# Designing a nanobody against an ATP synthase subunit

The target is an ATP synthase F1 delta/epsilon subunit N-terminal domain-containing protein from a Candidatus Saccharibacteria bacterium. All structures and binding outcomes here are computed, and none is measured.

Target sequence: MASRQDASTGEIVADKEEKTIPEGLIFCKVYSPYKTYFEGNVKSISAENDTGVFDILAKHHNFLTLLIPCQLVIRGIENAPEDREEVIKISRAIMQVRPNDVYVFLDI

Starting nanobody: QVQLQESGGGLVQPGGSLRLSCAASGSISSFLFMGWYRQPPGKQREWVATILSTGETHYADSVKGRFAISRDNAKNTVYLQMNDLKPEDTAVYYCNALKDDVKSWGQGTQVTVSS

This is the structural model for those sequences.
């Protein structure tokens, strides 16, 4: 009686574990010590600091800024309708921008 | 979690100056920000100033031009230089900091501006 020990090779499976940001999108996370308000790939995020309203898109220069009370407007959310916007009313926050991601820490 | 301790508060006449210190129990060079808040008598805590890890400083409108936030990484300390003090600056002053997604607060130091 032979035991059978085979490696299964019957299926071709796309590698879905690759973590790349789709062209033209930027990873965005908006969170506080207590919860995450938004997390995902997006086309843009609009915010306001002491110099005025601005937009962040993919491949933006690195910078760190203090946000004043404003509405964060997140547009072009991956896998959502084109007209879907996420609006988050914030008080003071820290926004950290890198070429492929943006992090907004609330409740400062 | 970082421990923060404020000092330097006291009684001062209008037009006077004080320097507050906030000493941290660990290295402050990696903090995303440190800042100062105050709580006037009978009022909610309000933001005063923030210094970012980049060295950029930001101030509430009510203190611009009179207060200066700074840091000394070698002493793990953040300062608030308060000049031209006014009675409305009377409050308990608190420092805070953010490191590794953990926000810490100090115990507060009383500043009283009175003739």
């Amino acid at each position: 009686m032979a035991s059978r020990q085979d490696a299964s090779t019957g299926e071709i499976v796309a590698d879905k574990e690759e973590k790349t940001i789709p062209e033209g999108l930027i990873f965005c996370k908006v969170y506080s010590p207590y919860k995450t308000y938004f997390e995902g790939n997006v086309k843009s995020i609009s915010a306001e600091n002491d110099t005025g309203v601005f937009d962040i898109l993919a491949k933006h220069h690195n910078f760190l800024t203090l946000l004043i009370p404003c509405q964060l407007v997140i547009r072009g959310i991956e896998n959502a309708p084109e007209d879907r916007e996420e609006v988050i009313k914030i008080s003071r926050a820290i926004m950290q921008v890198r070429p492929n991601d943006v992090y907004v820490f609330l409740d400062i | 979690q970082v421990q923060l301790q404020e000092s330097g508060g006291g009684l001062v006449q209008p037009g006077g100056s004080l320097r507050l210190s906030c000493a941290a129990s660990g290295s402050i060079s990696s903090f995303l920000f440190m800042g100062w808040y105050r709580q006037p008598p009978g009022k909610q805590r309000e933001w005063v100033a923030t210094i970012l890890s980049t060295g950029e400083t930001h101030y509430a409108d009510s203190v611009k031009g009179r207060f200066a936030i700074s840091r000394d990484n070698a002493k793990n300390t953040v300062y608030l230089q308060m000049n031209d003090l006014k009675p409305e600056d009377t409050a308990v002053y608190y420092c805070n900091a953010l490191k590794d997604d953990v926000k810490s607060w100090g115990q507060g130091t009383q500043v009283t501006v009175s003739s």

Residues are numbered sequentially along each chain, without an antibody scheme. The starting design sits on a largely hydrophobic face of the target's strands and nearby loops. In CDR1, L32 and F33 cover the target's I94, while in CDR2, L52 and H58 lie along target residues L64 to L66. CDR3 reaches the target's Y31, F105 and D107. From the framework, W47 rests on the target's L66 and R92, and Y37 hydrogen bonds to the backbone of its I108.

Each mutant is built on the template, meaning the best design so far, and compared with it.

Mutant 1 combines L52F and N96I. The binder's L52 rests on the target's L64 and T65, and N96 grazes target I108. The predicted affinity falls far below the template's. No reliable pose emerges, so contacts cannot explain the loss, though a phenyl ring may be too bulky at 52.

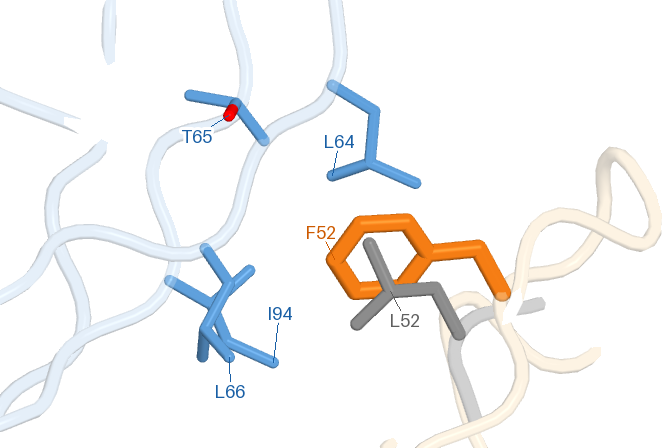
L52F near the target's L64, T65, L66 and I94, with the old side chain gray, the new one orange and target residues blue. In every panel, a dashed line is a polar contact in that particular model; the description keeps to bonds found in a majority of the models.

Mutant 2 carries F33I and H58M. F33 covers the target's I94 and I108, and H58 leans on target L66. Following these mutations, the complex is predicted to be less stable. Its geometry is uncertain, but both changes remove a flat ring that may suit this surface.

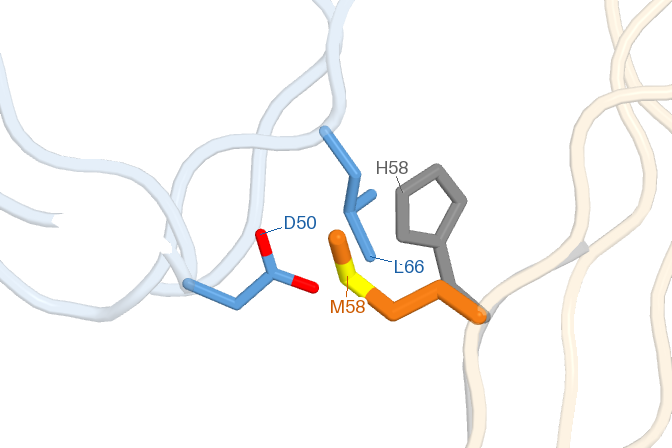
H58M laid onto the template's pose, beside the target's D50 and L66.

Mutant 3 tries L32F and L98Y. L32 touches the target's L64 and I94, and L98 meets target F105. This binder should bind far less avidly than the template, according to the prediction. It has no dependable pose, and either larger side chain could be responsible.

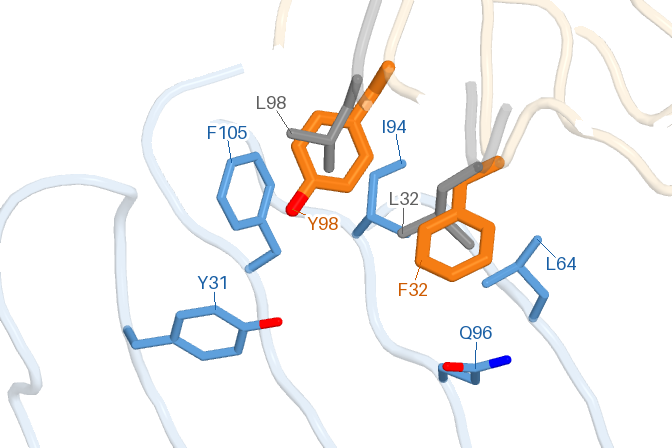
L32F and L98Y among the target's Y31, L64, I94, Q96 and F105.

Mutant 4 pairs D101N with K103Y. D101 lies against the target's Y31 and hydrogen bonds to it, while K103 bonds to the backbone of target D107. If these changes were made, predicted binding would stay about the same. N101 keeps the hydrogen bond and packs against target F105. The new tyrosine contacts the target's P33 and I108 and bonds to its L106 backbone. Gains and losses may cancel, and the template stays.

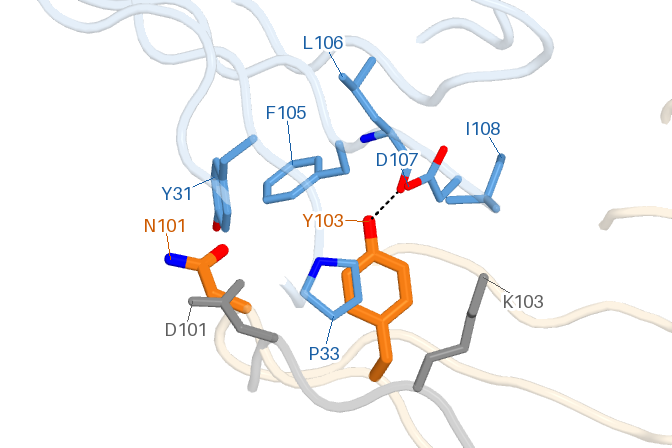
K103Y and D101N near the target's Y31, P33, F105, L106, D107 and I108.

Mutant 5 brings F33Y and L98F, at residues touching the target's I94 and I108, and its F105, respectively. The computed affinity exceeds the template's, so both mutations carry forward. Each ring keeps its predecessor's partners, and the binder's L32 now also reaches target F105. Aromatic packing between F98 and F105 is a plausible benefit, though neither mutation is tested alone.

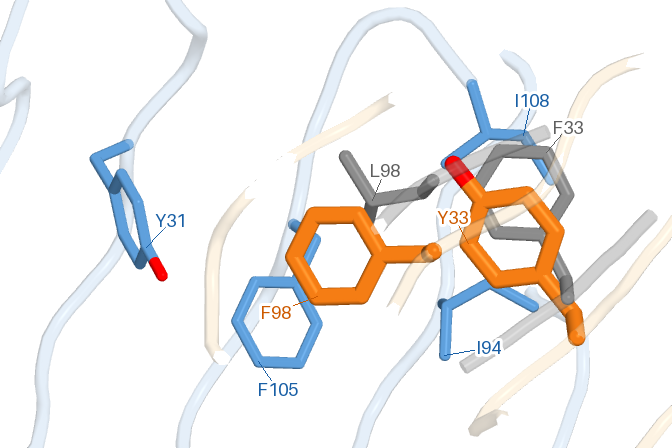
F33Y and L98F with the target's Y31, I94, F105 and I108.

Mutant 6 reverts Y33F and adds D101E. Y33 sits on the target's I94 and I108, and D101 hydrogen bonds to target Y31. Following these changes, the modelled complex is more stable, and this becomes the template. F33 adds target F105 to its partners as L32 lets go of it, and E101 only brushes Y31. That hydrogen bond seems dispensable, and a ring without a hydroxyl may fit the nonpolar patch better.

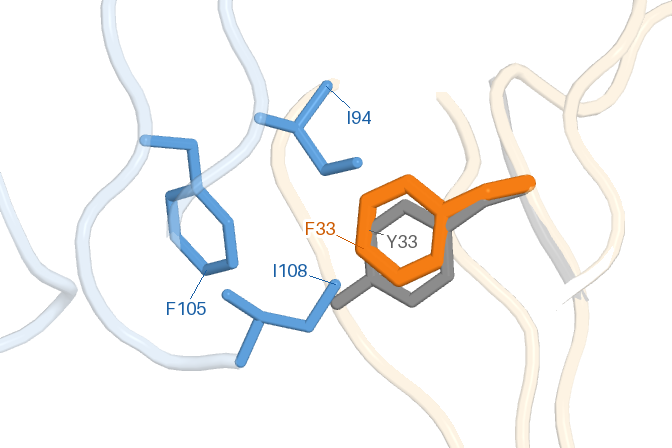
Y33F beside the target's I94, F105 and I108, with the old binder laid onto the new pose.

Mutant 7 makes H58Q and K103A. In this template, H58 hydrogen bonds to the target's D50 and touches its L66. K103 lies against target D107, forming a salt bridge and a backbone hydrogen bond. The binder is expected to bind far less avidly. The pose shifts, Q58 retains only L66, A103 finds no lasting partner, and F33 loses target F105. Giving up polar anchors with nothing in return probably explains the drop.

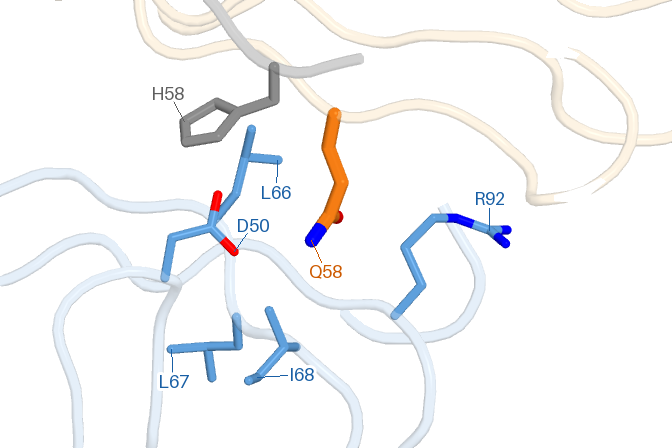
H58Q near the target's D50, L66, L67, I68 and R92.

Mutant 8 introduces L32V and L52R. Both leucines touch the target's L64, with L32 also on target Q96 and L52 on target T65. If these mutations were made, predicted binding would be badly compromised. No convincing pose is found. Valine may be too short, and arginine would bring charge to a greasy surface.

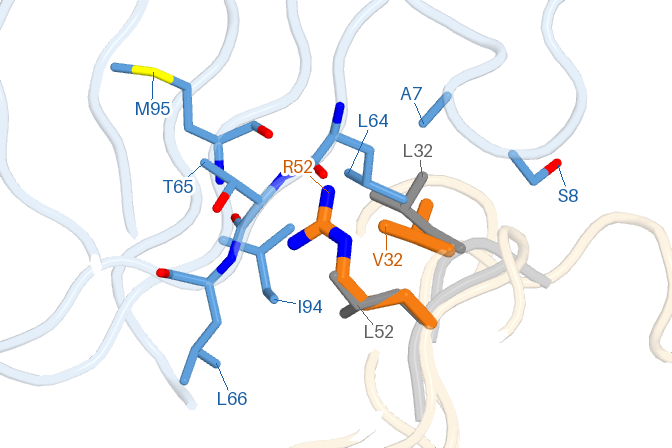
L52R and L32V laid onto the template's pose, near the target's L64, T65, L66 and I94.

Mutant 9 tests L52I and E56P. L52 lies on the target's L64 and T65, which E56 only skims. The predicted affinity trails the template's by a wide margin. I52 trades T65 for target I94, and P56 makes no sustained contact. The binder's T54 loses L64, and L32 replaces F33 on target F105. Earlier side-chain branching or a stiffened backbone may unsettle CDR2.

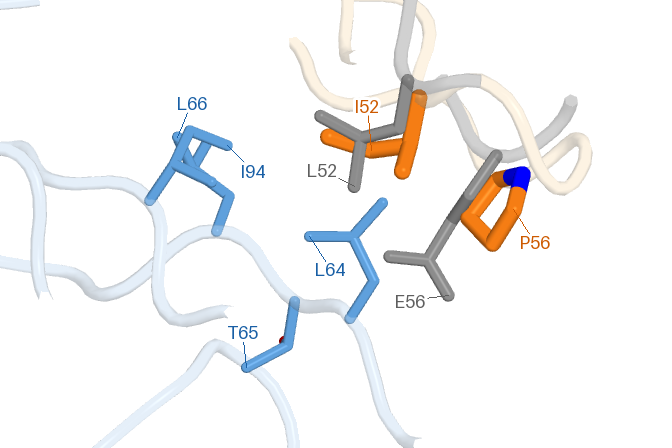
L52I and E56P by the target's L64, T65, L66 and I94.

Mutant 10 trims CDR2 with T50S and S53A. T50 grazes the target's I108, and S53 its L64. Following these mutations, the complex is computed to be less stable. S50 drops its contact, A53 still brushes L64, and F33 loses target F105. Such light contacts explain little, but these residues may support their neighbors.

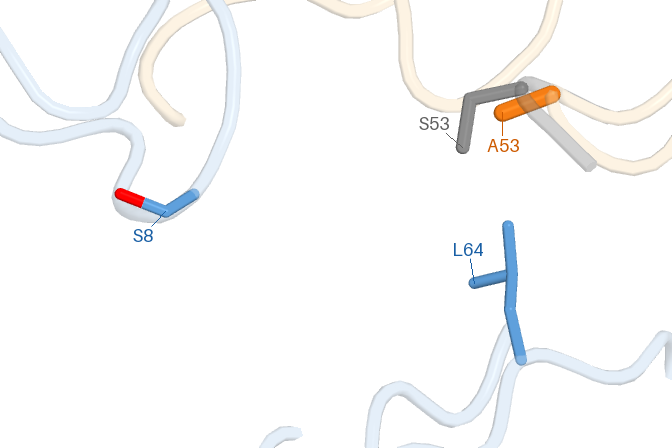
S53A near the target's S8 and L64.

Mutant 11 changes CDR3 with F98I and E101N. F98 rests on the target's F105, and E101 just reaches target Y31. The binder is expected to bind much less avidly than the template, and it cannot be placed with confidence. Since N101 was tolerated in mutant 4, the lost ring is the likelier cause.

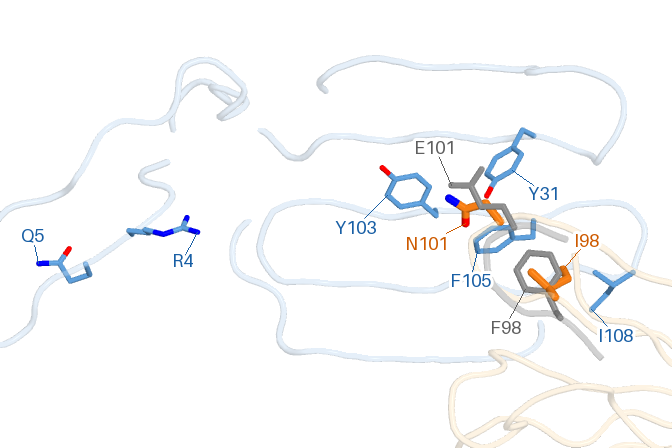
E101N and F98I near the target's Y31, Y103, F105 and I108.

Mutant 12 combines E56K and K103L. E56 skims the target's L64 and T65, while K103 holds target D107. If both changes were made, predicted binding would be greatly improved, so this is the new template. K56 forms a salt bridge with the target's D50, and L103 leaves D107 for target F105. The charge reversal likely suits the acidic loop, and leucine, unlike the earlier alanine, replaces lost polar contacts with hydrophobic packing. Their separate contributions are unknown.

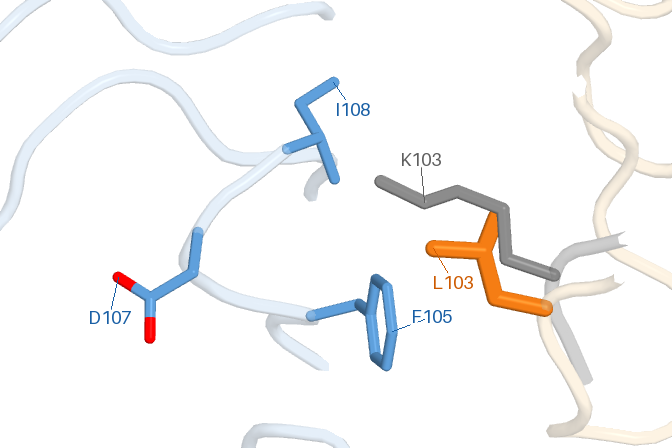
K103L beside the target's F105, D107 and I108.

Mutant 13 carries L32M and F98I. L32 contacts the target's L64 and Q96, and F98 its F105. The modelled affinity is far below the template's. M32 adds target I94 and I98 keeps F105, but the binder's F33 loses F105 and L52 loses L64. The new shapes apparently disturb the surrounding packing.

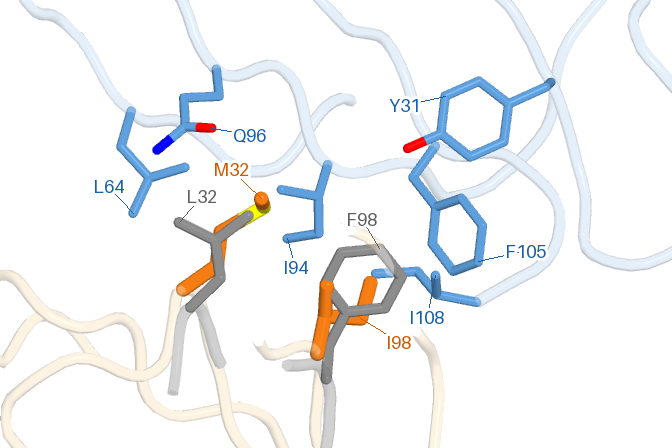
L32M and F98I among the target's L64, I94, Q96 and F105.

Mutant 14 pairs L32Y with F98I, replacing the same residues on the target's L64, Q96 and F105. Following these mutations, the predicted complex is much less stable. Y32 keeps its partners and hydrogen bonds to the target's R98, I98 stays on F105, and E101 and L103 pick up target Y31 and P33. However, F33 loses F105 and T54 loses L64. F98I recurs in mutants 11, 13 and 14, making it suspect, although it is never isolated.

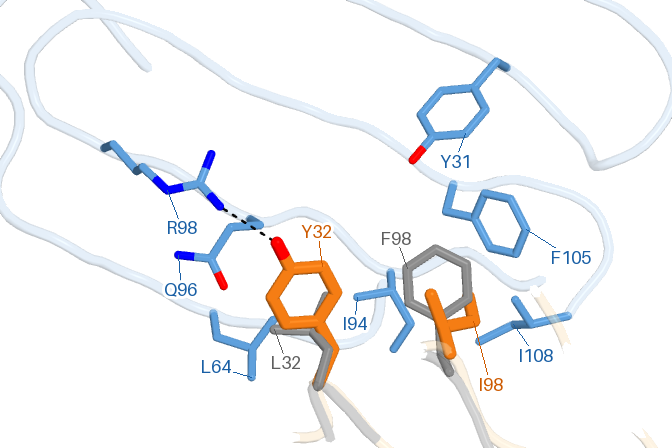
L32Y and F98I with the target's L64, Q96, R98 and F105.

Mutant 15 makes F33D and L52D. F33 spans the target's I94, F105 and I108, and L52 covers its L64 and T65. The binder is predicted to bind far less avidly, with no trustworthy pose. Burying carboxylates against nonpolar residues probably costs them their water without supplying partners.

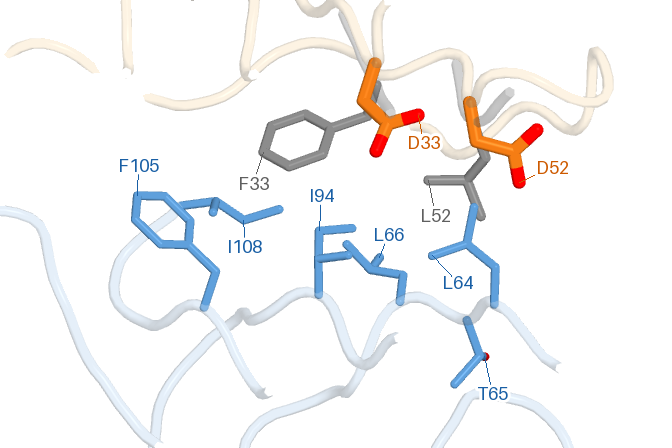
F33D and L52D laid onto the template's pose, near the target's L64, T65, I94, F105 and I108.

Mutant 16 tries F33Y and L103R. Both original residues touch the target's F105, and F33 also meets its I94 and I108. If these changes were made, computed binding would be compromised. Y33 keeps I94 and I108, R103 bonds to the target's D107 backbone, and E101 bonds to target Y31. Both mutated positions leave F105, and although L32 moves onto it, the exchange seems not to repay the lost packing.

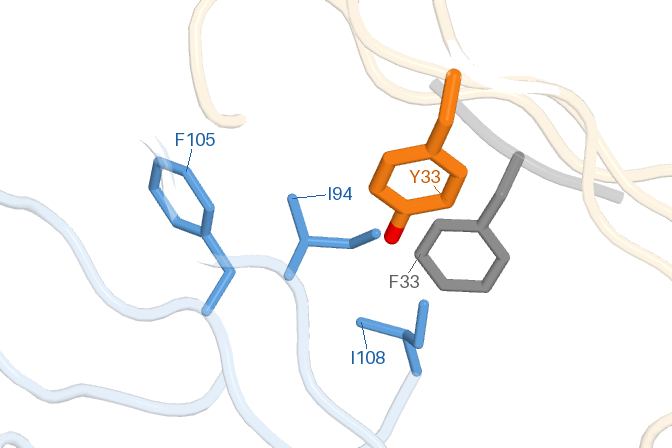
F33Y next to the target's I94, F105 and I108.

Mutant 17 brings F33N and F98L. Both rings contact the target's F105, with F33 extending to its I94 and I108. The predicted affinity trails the template's by far. N33 keeps only I94, while L98 touches I94 and F105. The binder's L52 gains I94 and E101 gains target Y103, but L32 loses target L64 and Q96. The smaller side chains probably cannot fill the space the rings occupied.

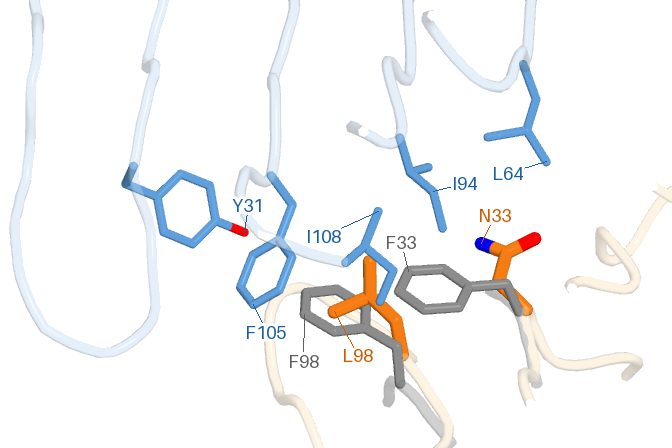
F33N and F98L near the target's Y31, L64, I94, F105 and I108.

The best design overall is mutant 12, which differs from the start by E56K, L98F, D101E and K103L. Its interface is modelled with confidence, and its predicted binding is far stronger than the starting design's.

Final nanobody: QVQLQESGGGLVQPGGSLRLSCAASGSISSFLFMGWYRQPPGKQREWVATILSTGKTHYADSVKGRFAISRDNAKNTVYLQMNDLKPEDTAVYYCNAFKDEVLSWGQGTQVTVSS

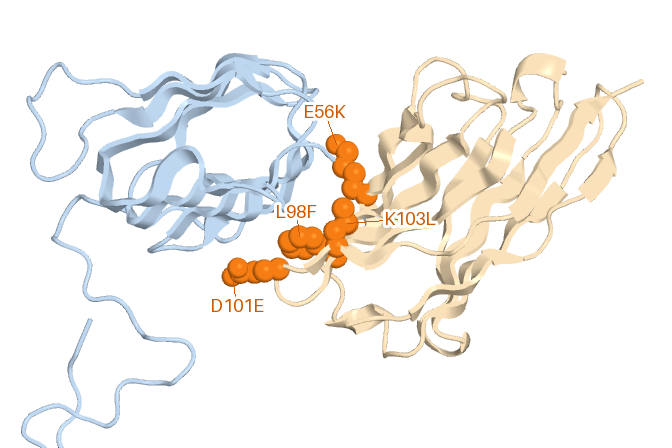
The final complex, with the target pale blue, the binder pale orange and side chains that differ from the start as orange spheres.

What does this target want? The predictions favor hydrophobic cover for its I94, F105 and I108, supplied by phenylalanines at binder positions 33 and 98 and a leucine at 103. They favor leucines at 32 and 52 against the target's L64, and a lysine at 56 to pair with its D50. The binder's H58 and W47 stay on target L66, and Y37 holds the backbone of target I108. Position 101 looks less demanding.

Because mutations always came in pairs, the cautions are inferences. The predictions discourage putting charge onto the hydrophobic face, removing the rings at 33, 58 or 98, reshaping the leucines at 32 and 52, or shrinking 103 to alanine. Extra hydrogen bonds do not appear to make up for looser packing around the target's F105.